# Nanobody variants against a type I restriction enzyme R protein domain

The target is a bacterial type I restriction enzyme R protein N-terminal domain-containing protein.

Target sequence: MTHETLFDPIRKKDVPATPEEHVRQATVRYLLDVVKVPEHLIAVEFPLSSIDVKTADRVDIMVHNFRAGAPLNKPWLLVECKAPGEYTWPVLQQQLNKYLQILTPNYVMLALGDCVRYFELDSVMRRFKKIECLPAFE

Starting nanobody, numbered sequentially along the chain: QLQLVESGGGLVQAGGSMRLSCAASGSIILSEMGWHRQAPGKQRELVAAIYGTKTNYDDSVKGRFTISRDNTKNTVYLQMNSLKVEDTAVYYCARKLFPYSKKLYWGQGTQVTVSS

This is the structural model for those sequences.
Amino acid sequence: MTHETLFDPIRKKDVPATPEEHVRQATVRYLLDVVKVPEHLIAVEFPLSSIDVKTADRVDIMVHNFRAGAPLNKPWLLVECKAPGEYTWPVLQQQLNKYLQILTPNYVMLALGDCVRYFELDSVMRRFKKIECLPAFE
Amino acid sequence: QLQLVESGGGLVQAGGSMRLSCAASGSIILSEMGWHRQAPGKQRELVAAIYGTKTNYDDSVKGRFTISRDNTKNTVYLQMNSLKVEDTAVYYCARKLFPYSKKLYWGQGTQVTVSS
Repeated sequence: MTHETLFDPIRKKDVPATPEEHVRQATVRYLLDVVKVPEHLIAVEFPLSSIDVKTADRVDIMVHNFRAGAPLNKPWLLVECKAPGEYTWPVLQQQLNKYLQILTPNYVMLALGDCVRYFELDSVMRRFKKIECLPAFE
Repeated sequence: QLQLVESGGGLVQAGGSMRLSCAASGSIILSEMGWHRQAPGKQRELVAAIYGTKTNYDDSVKGRFTISRDNTKNTVYLQMNSLKVEDTAVYYCARKLFPYSKKLYWGQGTQVTVSS
């Protein structure tokens, strides 16, 4: 029996190597190796039922806020992962808007393969503005 | 469309230095990037690869060549120092869209000629 798998360093297990999983795992490696996010703050396939019991939705990647007492619904980063050719912009925006009704992240990252977008919450204007990169994690 | 455009090749004396550049279309943040080379009559071989901050080099170039990347310019570099005649080859930029992908995307290549 052979299966193509990828090792998920956060969940400590092998997972099926789907096109989206390649993006998700590449993004996890980017957060660990480049952004230098502590491993224990990264959640993969995070269930939103932990916050709103009426939803079965999961977020691809979430980075918890390191501030003491930070609420679960206010993470540092929300990441949405899609494989190339497996999304349209209107559908992606609808998915993000749904998550953002439950979560108030400081940053949003769209990991779409050869297209990566970043956004920062403007807490005064209560909207996300595009930025060119994530800040250093500290 | 994933395009890779190499530049910086040419003629250099042995012991000299040269820097190759590879400009990619689209973001390289999630990609593994690399340089390969093909000398006359030989098969194409890996020279260096980079993913995030992690690098890998062929033994023949360790200590002399440095791969680096600029994610804001979607560009990968190969700094080649202490060049030898044996380094003469066509140098190709290579991309794996994701680190575990089997498919490689190639540039058109740039000639590096090292004269004694």

All structures and changes in binding described here come from computation, not measurement.

## 1. Tyr51Phe

With Tyr51Phe in CDR2, the nanobody is predicted to bind much more tightly than the starting design. Tyrosine lies against Arg29 on a target helix; phenylalanine keeps that contact and also reaches target Ala26. Binder Ile29 loses target Val116 and binder Tyr100 loses target His22, but shedding a hydroxyl that may be costly to bury could outweigh this. The variant becomes the template, the best design so far, on which the next replacement is made.

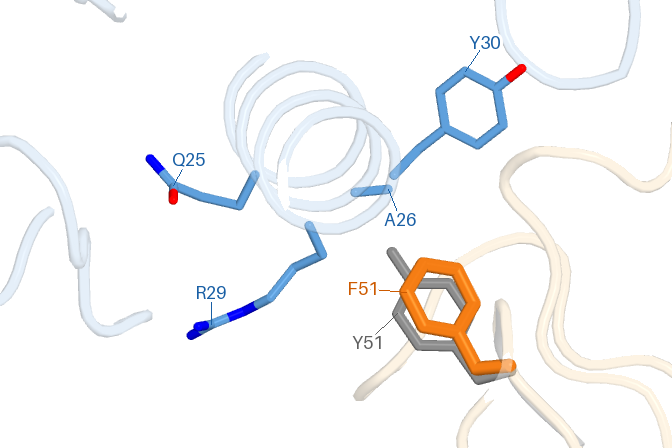
Tyr51Phe beside target Ala26, Arg29 and Tyr30, with the old side chain gray, the new one orange and target residues blue. These views use one predicted model apiece and draw its polar contacts as dashes; the discussion ignores those that don't recur across predictions.

## 2. Gly52Lys

Gly52Lys, next along CDR2, scores far below the template. Glycine only grazes target Asp33 and Val34, and the lysine variant cannot be placed reliably on the target. The loop may need glycine's small size or backbone freedom, though there are no dependable new contacts to judge by. Gly52 stays.

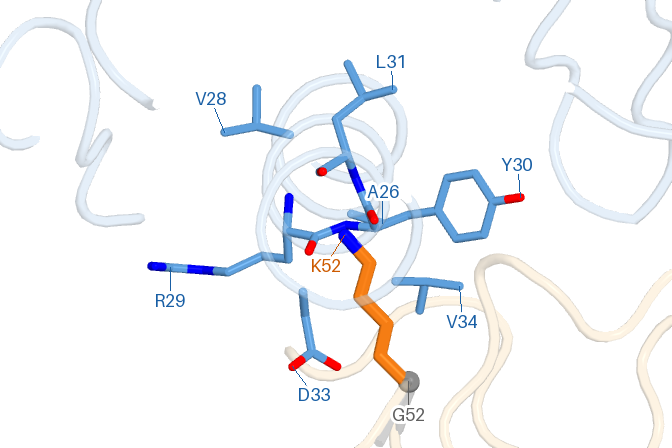
Gly52Lys laid onto the template's pose, near target Arg29, Tyr30, Asp33 and Val34.

## 3. Thr53Val

The CDR2 replacement Thr53Val comes out behind in the prediction and is dropped. Threonine hydrogen-bonds to target Asp33 through both backbone and side chain, whereas the similarly sized valine merely rests against it. Binder Lys54 gains a salt bridge to the same aspartate, apparently too little to make up for the lost hydrogen bonding.

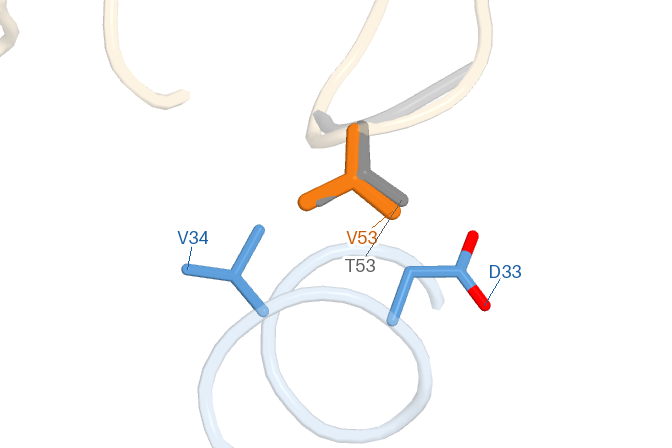
Thr53Val next to target Asp33 and Val34.

## 4. Phe98Tyr

In CDR3, Phe98Tyr scores above the template. The ring keeps its contacts with target His22, Val23 and Gly113 and adds Ala26, while binder Ile29 regains target Val116. The slightly longer side chain probably fits better between the target's helix and its Gly113 loop. The template now carries both Phe51 and Tyr98.

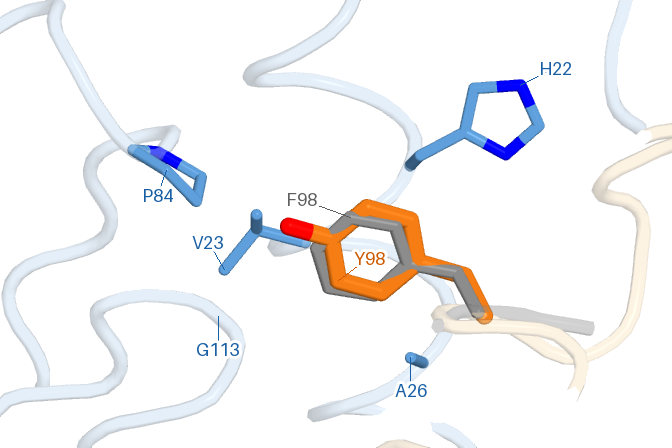
Phe98Tyr among target His22, Val23, Ala26 and Gly113.

## 5. Ile29Val

Ile29Val in CDR1 leaves predicted binding about the same. Isoleucine touches target Tyr30, Val116 and Tyr118; valine, a carbon shorter, no longer reaches Tyr118. That contact seems to add little as long as the rest of the hydrophobic patch is covered. The template keeps Ile29.

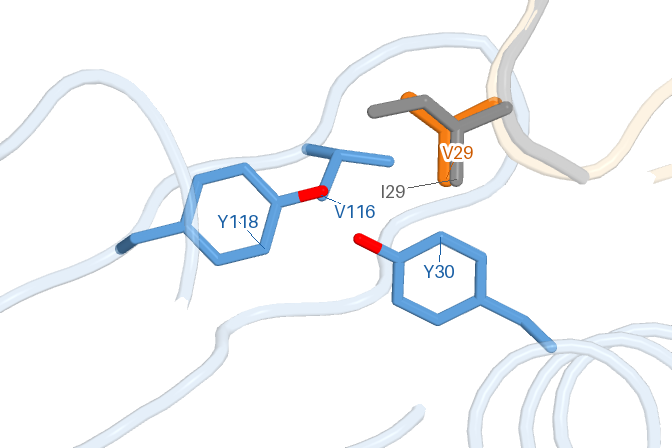
Ile29Val facing target Tyr30, Val116 and Tyr118.

## 6. Tyr98His

The Tyr98His variant is predicted to bind much more weakly, so tyrosine stays. Histidine still meets target His22, Val23 and Ala26, but not Gly113. Binder Leu30 also loses that glycine, and binder Tyr100 loses its hydrogen bond to target Arg29. A smaller, more polar ring may be unable to span helix and loop, unsettling its neighbors.

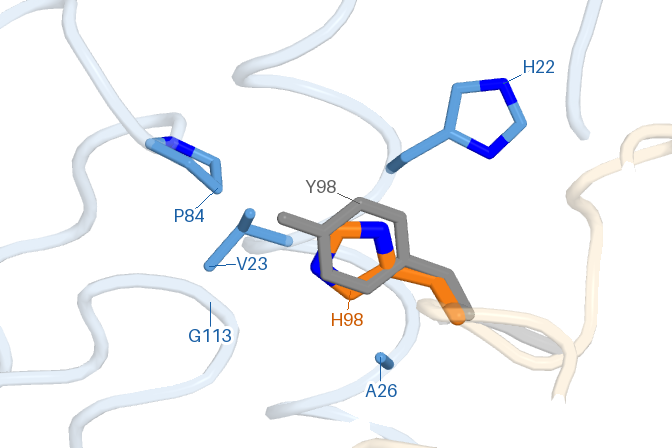
Tyr98His with target His22, Val23, Ala26 and Gly113.

## 7. Phe51Asp

Back in CDR2, Phe51Asp scores below the template and is set aside. Aspartate trades the ring's packing against target Arg29 for a salt bridge with it, and binder Lys54 loses touch with target Asp33. The charge pairing looks attractive, but it presumably repays neither the cost of stripping water from the charges nor the lost nonpolar surface.

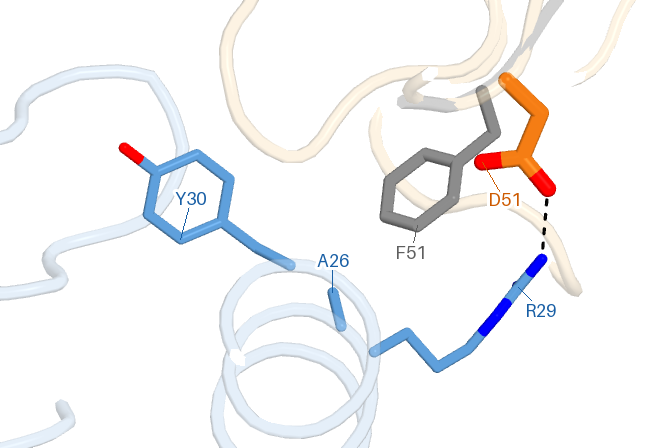
Phe51Asp beside target Ala26, Arg29 and Tyr30.

## 8. Leu97Asp

The prediction puts Leu97Asp, in CDR3, far behind the template. Leucine only brushes target Asp114, and aspartate finds no lasting partner. The losses lie elsewhere: binder Ile29, Leu30 and Tyr98 part from target Val116, Gly113 and Ala26, respectively. Leucine may brace the binding loops, and a negative charge near target Asp114 may also be repelled. Leu97 is retained.

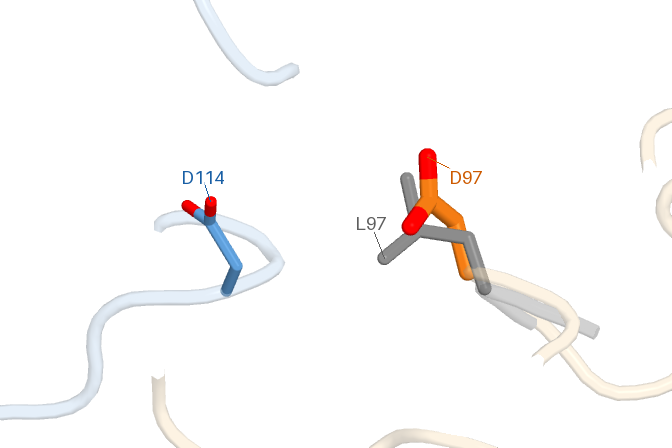
Leu97Asp near target Asp114.

## 9. Thr53Gly

Thr53Gly is predicted to bind more weakly and is not kept. Threonine's hydrogen bonds to target Asp33 give way to glancing contact with Asp33 and Val34. Binder Tyr98 loses target Ala26, and target Arg29 loses binder Tyr100 while ending up near the like charge of binder Lys54. Together with step 3, this suggests that the threonine hydroxyl helps anchor CDR2.

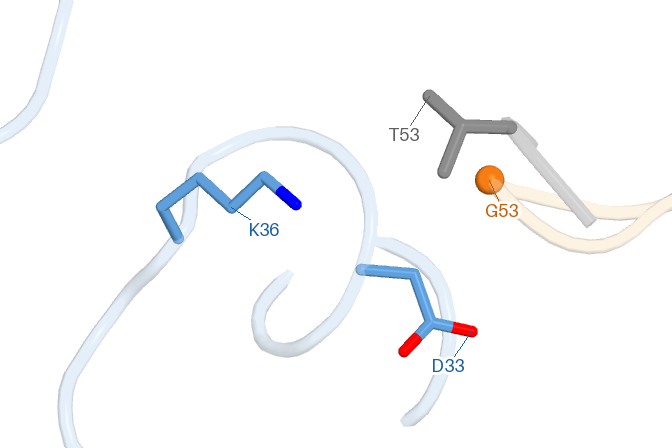
Thr53Gly with target Asp33 and Lys36.

## 10. Phe51Ile

Phe51Ile comes out behind in the prediction, leaving the template unchanged. Isoleucine gives up the ring's contact with target Arg29 and only skims Asp33, while binder Pro99 loses target Ala26. Hydrophobicity alone seems insufficient here; a flat ring probably lies along the arginine better than a branched chain does.

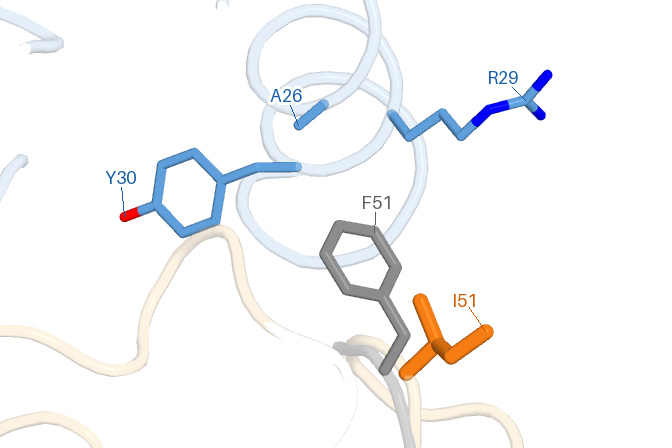
Phe51Ile alongside target Ala26, Arg29 and Tyr30.

## 11. Tyr100Lys

The CDR3 replacement Tyr100Lys scores about level with the template. Tyrosine touches target Leu6 and Arg29 and hydrogen-bonds to the latter. Lysine keeps the Leu6 contact but puts a positive charge near that arginine. This looks unfavorable, and new packing between binder Lys102 and target Glu4 is at best a partial explanation for the even result. Tyr100 remains.

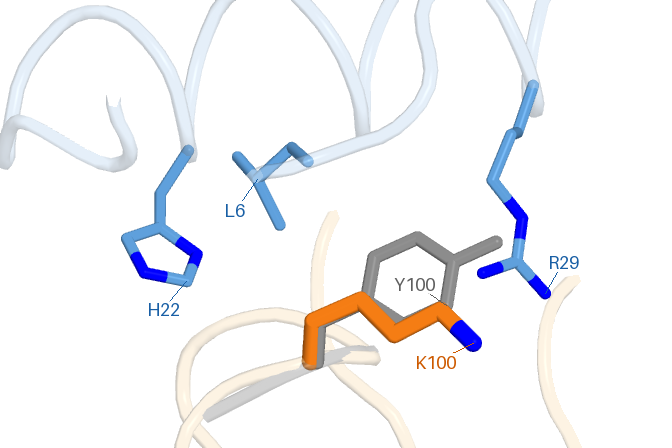
Tyr100Lys near target Leu6, His22 and Arg29.

## 12. Ser101Lys

With Ser101Lys, also in CDR3, the nanobody is predicted to bind far more weakly. Serine hardly reaches target His22, whereas lysine presses against it. Binder Leu30 exchanges target Thr27 and Gly113 for Tyr30, binder Tyr100 picks up target Ala26, and Leu2 in the nanobody framework loses target Asp114. The longer side chain may be nudging the whole binder out of position. Serine is kept.

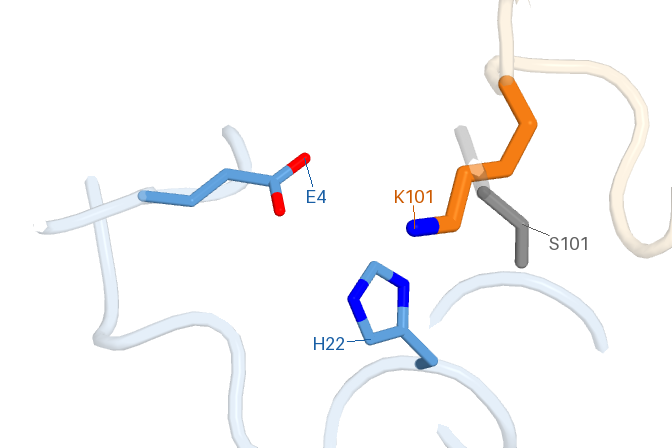
Ser101Lys with target Glu4 and His22.

## 13. Phe51Arg

Phe51Arg scores below the template and is discarded. The ring's contact with target Arg29 disappears, and the new side chain makes only marginal contact with target Asp33. Like charges may keep the arginines apart, but lost aromatic packing is the explanation that also fits aspartate and isoleucine.

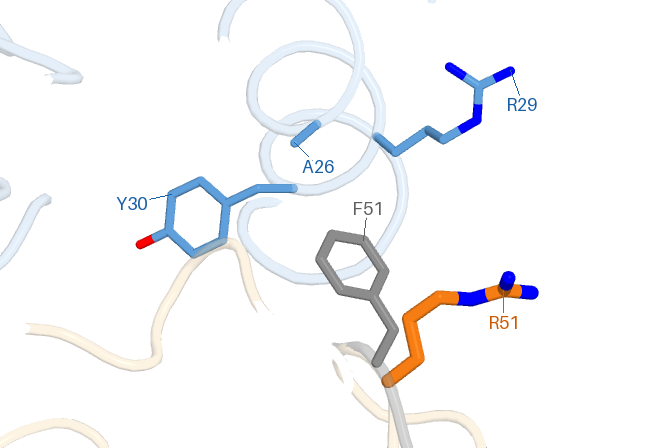
Phe51Arg next to target Ala26, Arg29 and Tyr30.

## 14. Tyr98Leu

Tyr98Leu falls far behind in the prediction and is not adopted. Leucine holds target His22 and Val23 but misses Ala26 and Gly113. Binder Tyr100 gains target His22, yet over in CDR2, Thr53 and Lys54 both let go of target Asp33. As with histidine, the result suggests that this site needs the reach of a larger aromatic side chain.

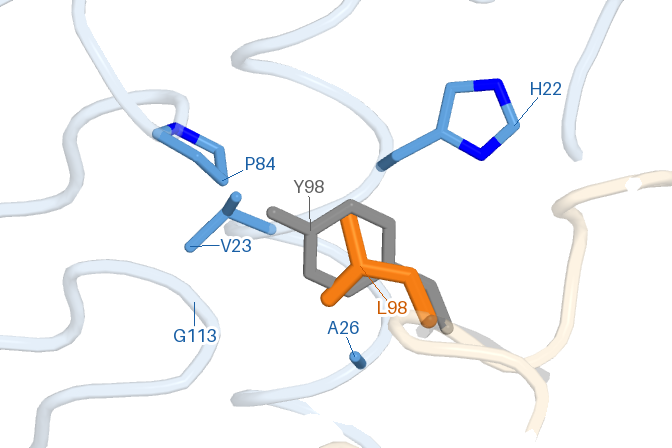
Tyr98Leu among target His22, Val23, Ala26 and Gly113.

## 15. Ser27Lys

In CDR1, Ser27Lys is predicted to bind more weakly than the template. Lysine preserves serine's main-chain hydrogen bond with target Asp114 and its contact with Val116, and also leans on Asp114. Binder Ile29 loses target Tyr118, but that loss is tolerated in step 5, so the contacts do not readily explain the result. Ser27 stays.

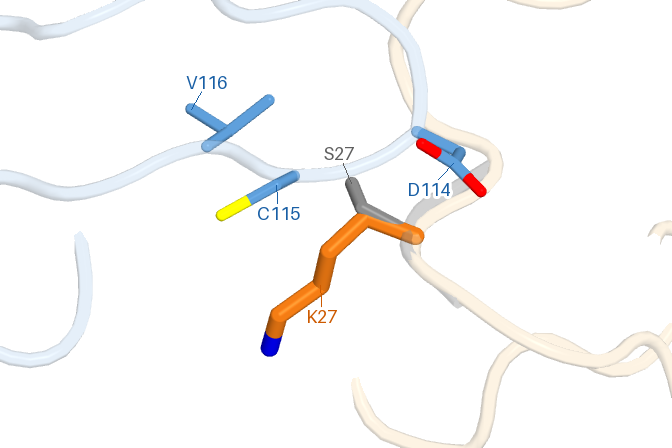
Ser27Lys beside target Asp114, Cys115 and Val116.

## The best design and what the target favors

The best design of the series carries Tyr51Phe and Phe98Tyr. It is predicted to bind much more tightly than the start, with a confidently modelled interface.

Final sequence: QLQLVESGGGLVQAGGSMRLSCAASGSIILSEMGWHRQAPGKQRELVAAIFGTKTNYDDSVKGRFTISRDNTKNTVYLQMNSLKVEDTAVYYCARKLYPYSKKLYWGQGTQVTVSS

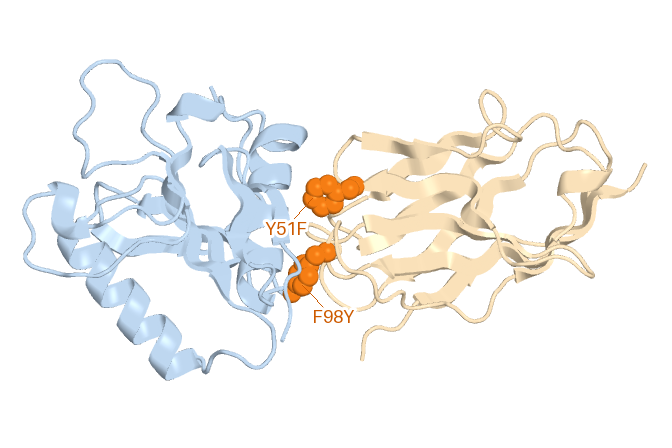
The final complex, with the target pale blue, the binder pale orange, and binder Phe51 and Tyr98 side chains as orange spheres.

The predictions favor aromatic rings against the target's helical face. At binder position 51, phenylalanine against target Arg29 does better than tyrosine, isoleucine or either charge. At binder position 98, tyrosine does best and phenylalanine next, both spanning from target His22 and Val23 to Gly113, while histidine and leucine fall far short. Binder position 53 favors threonine, hydrogen-bonded to target Asp33.

In the modelled CDR1, Ser27 pairs with the backbone of target Asp114, while binder Ile29 and Leu30 cover the hydrophobic surface around target Val116. There is some latitude for valine at binder position 29 and for lysine at 100. Otherwise the predictions disfavor the new charges tried, even those that add a contact or salt bridge. They especially favor keeping binder Gly52, Leu97 and Ser101 over charged replacements, although these residues scarcely meet the target.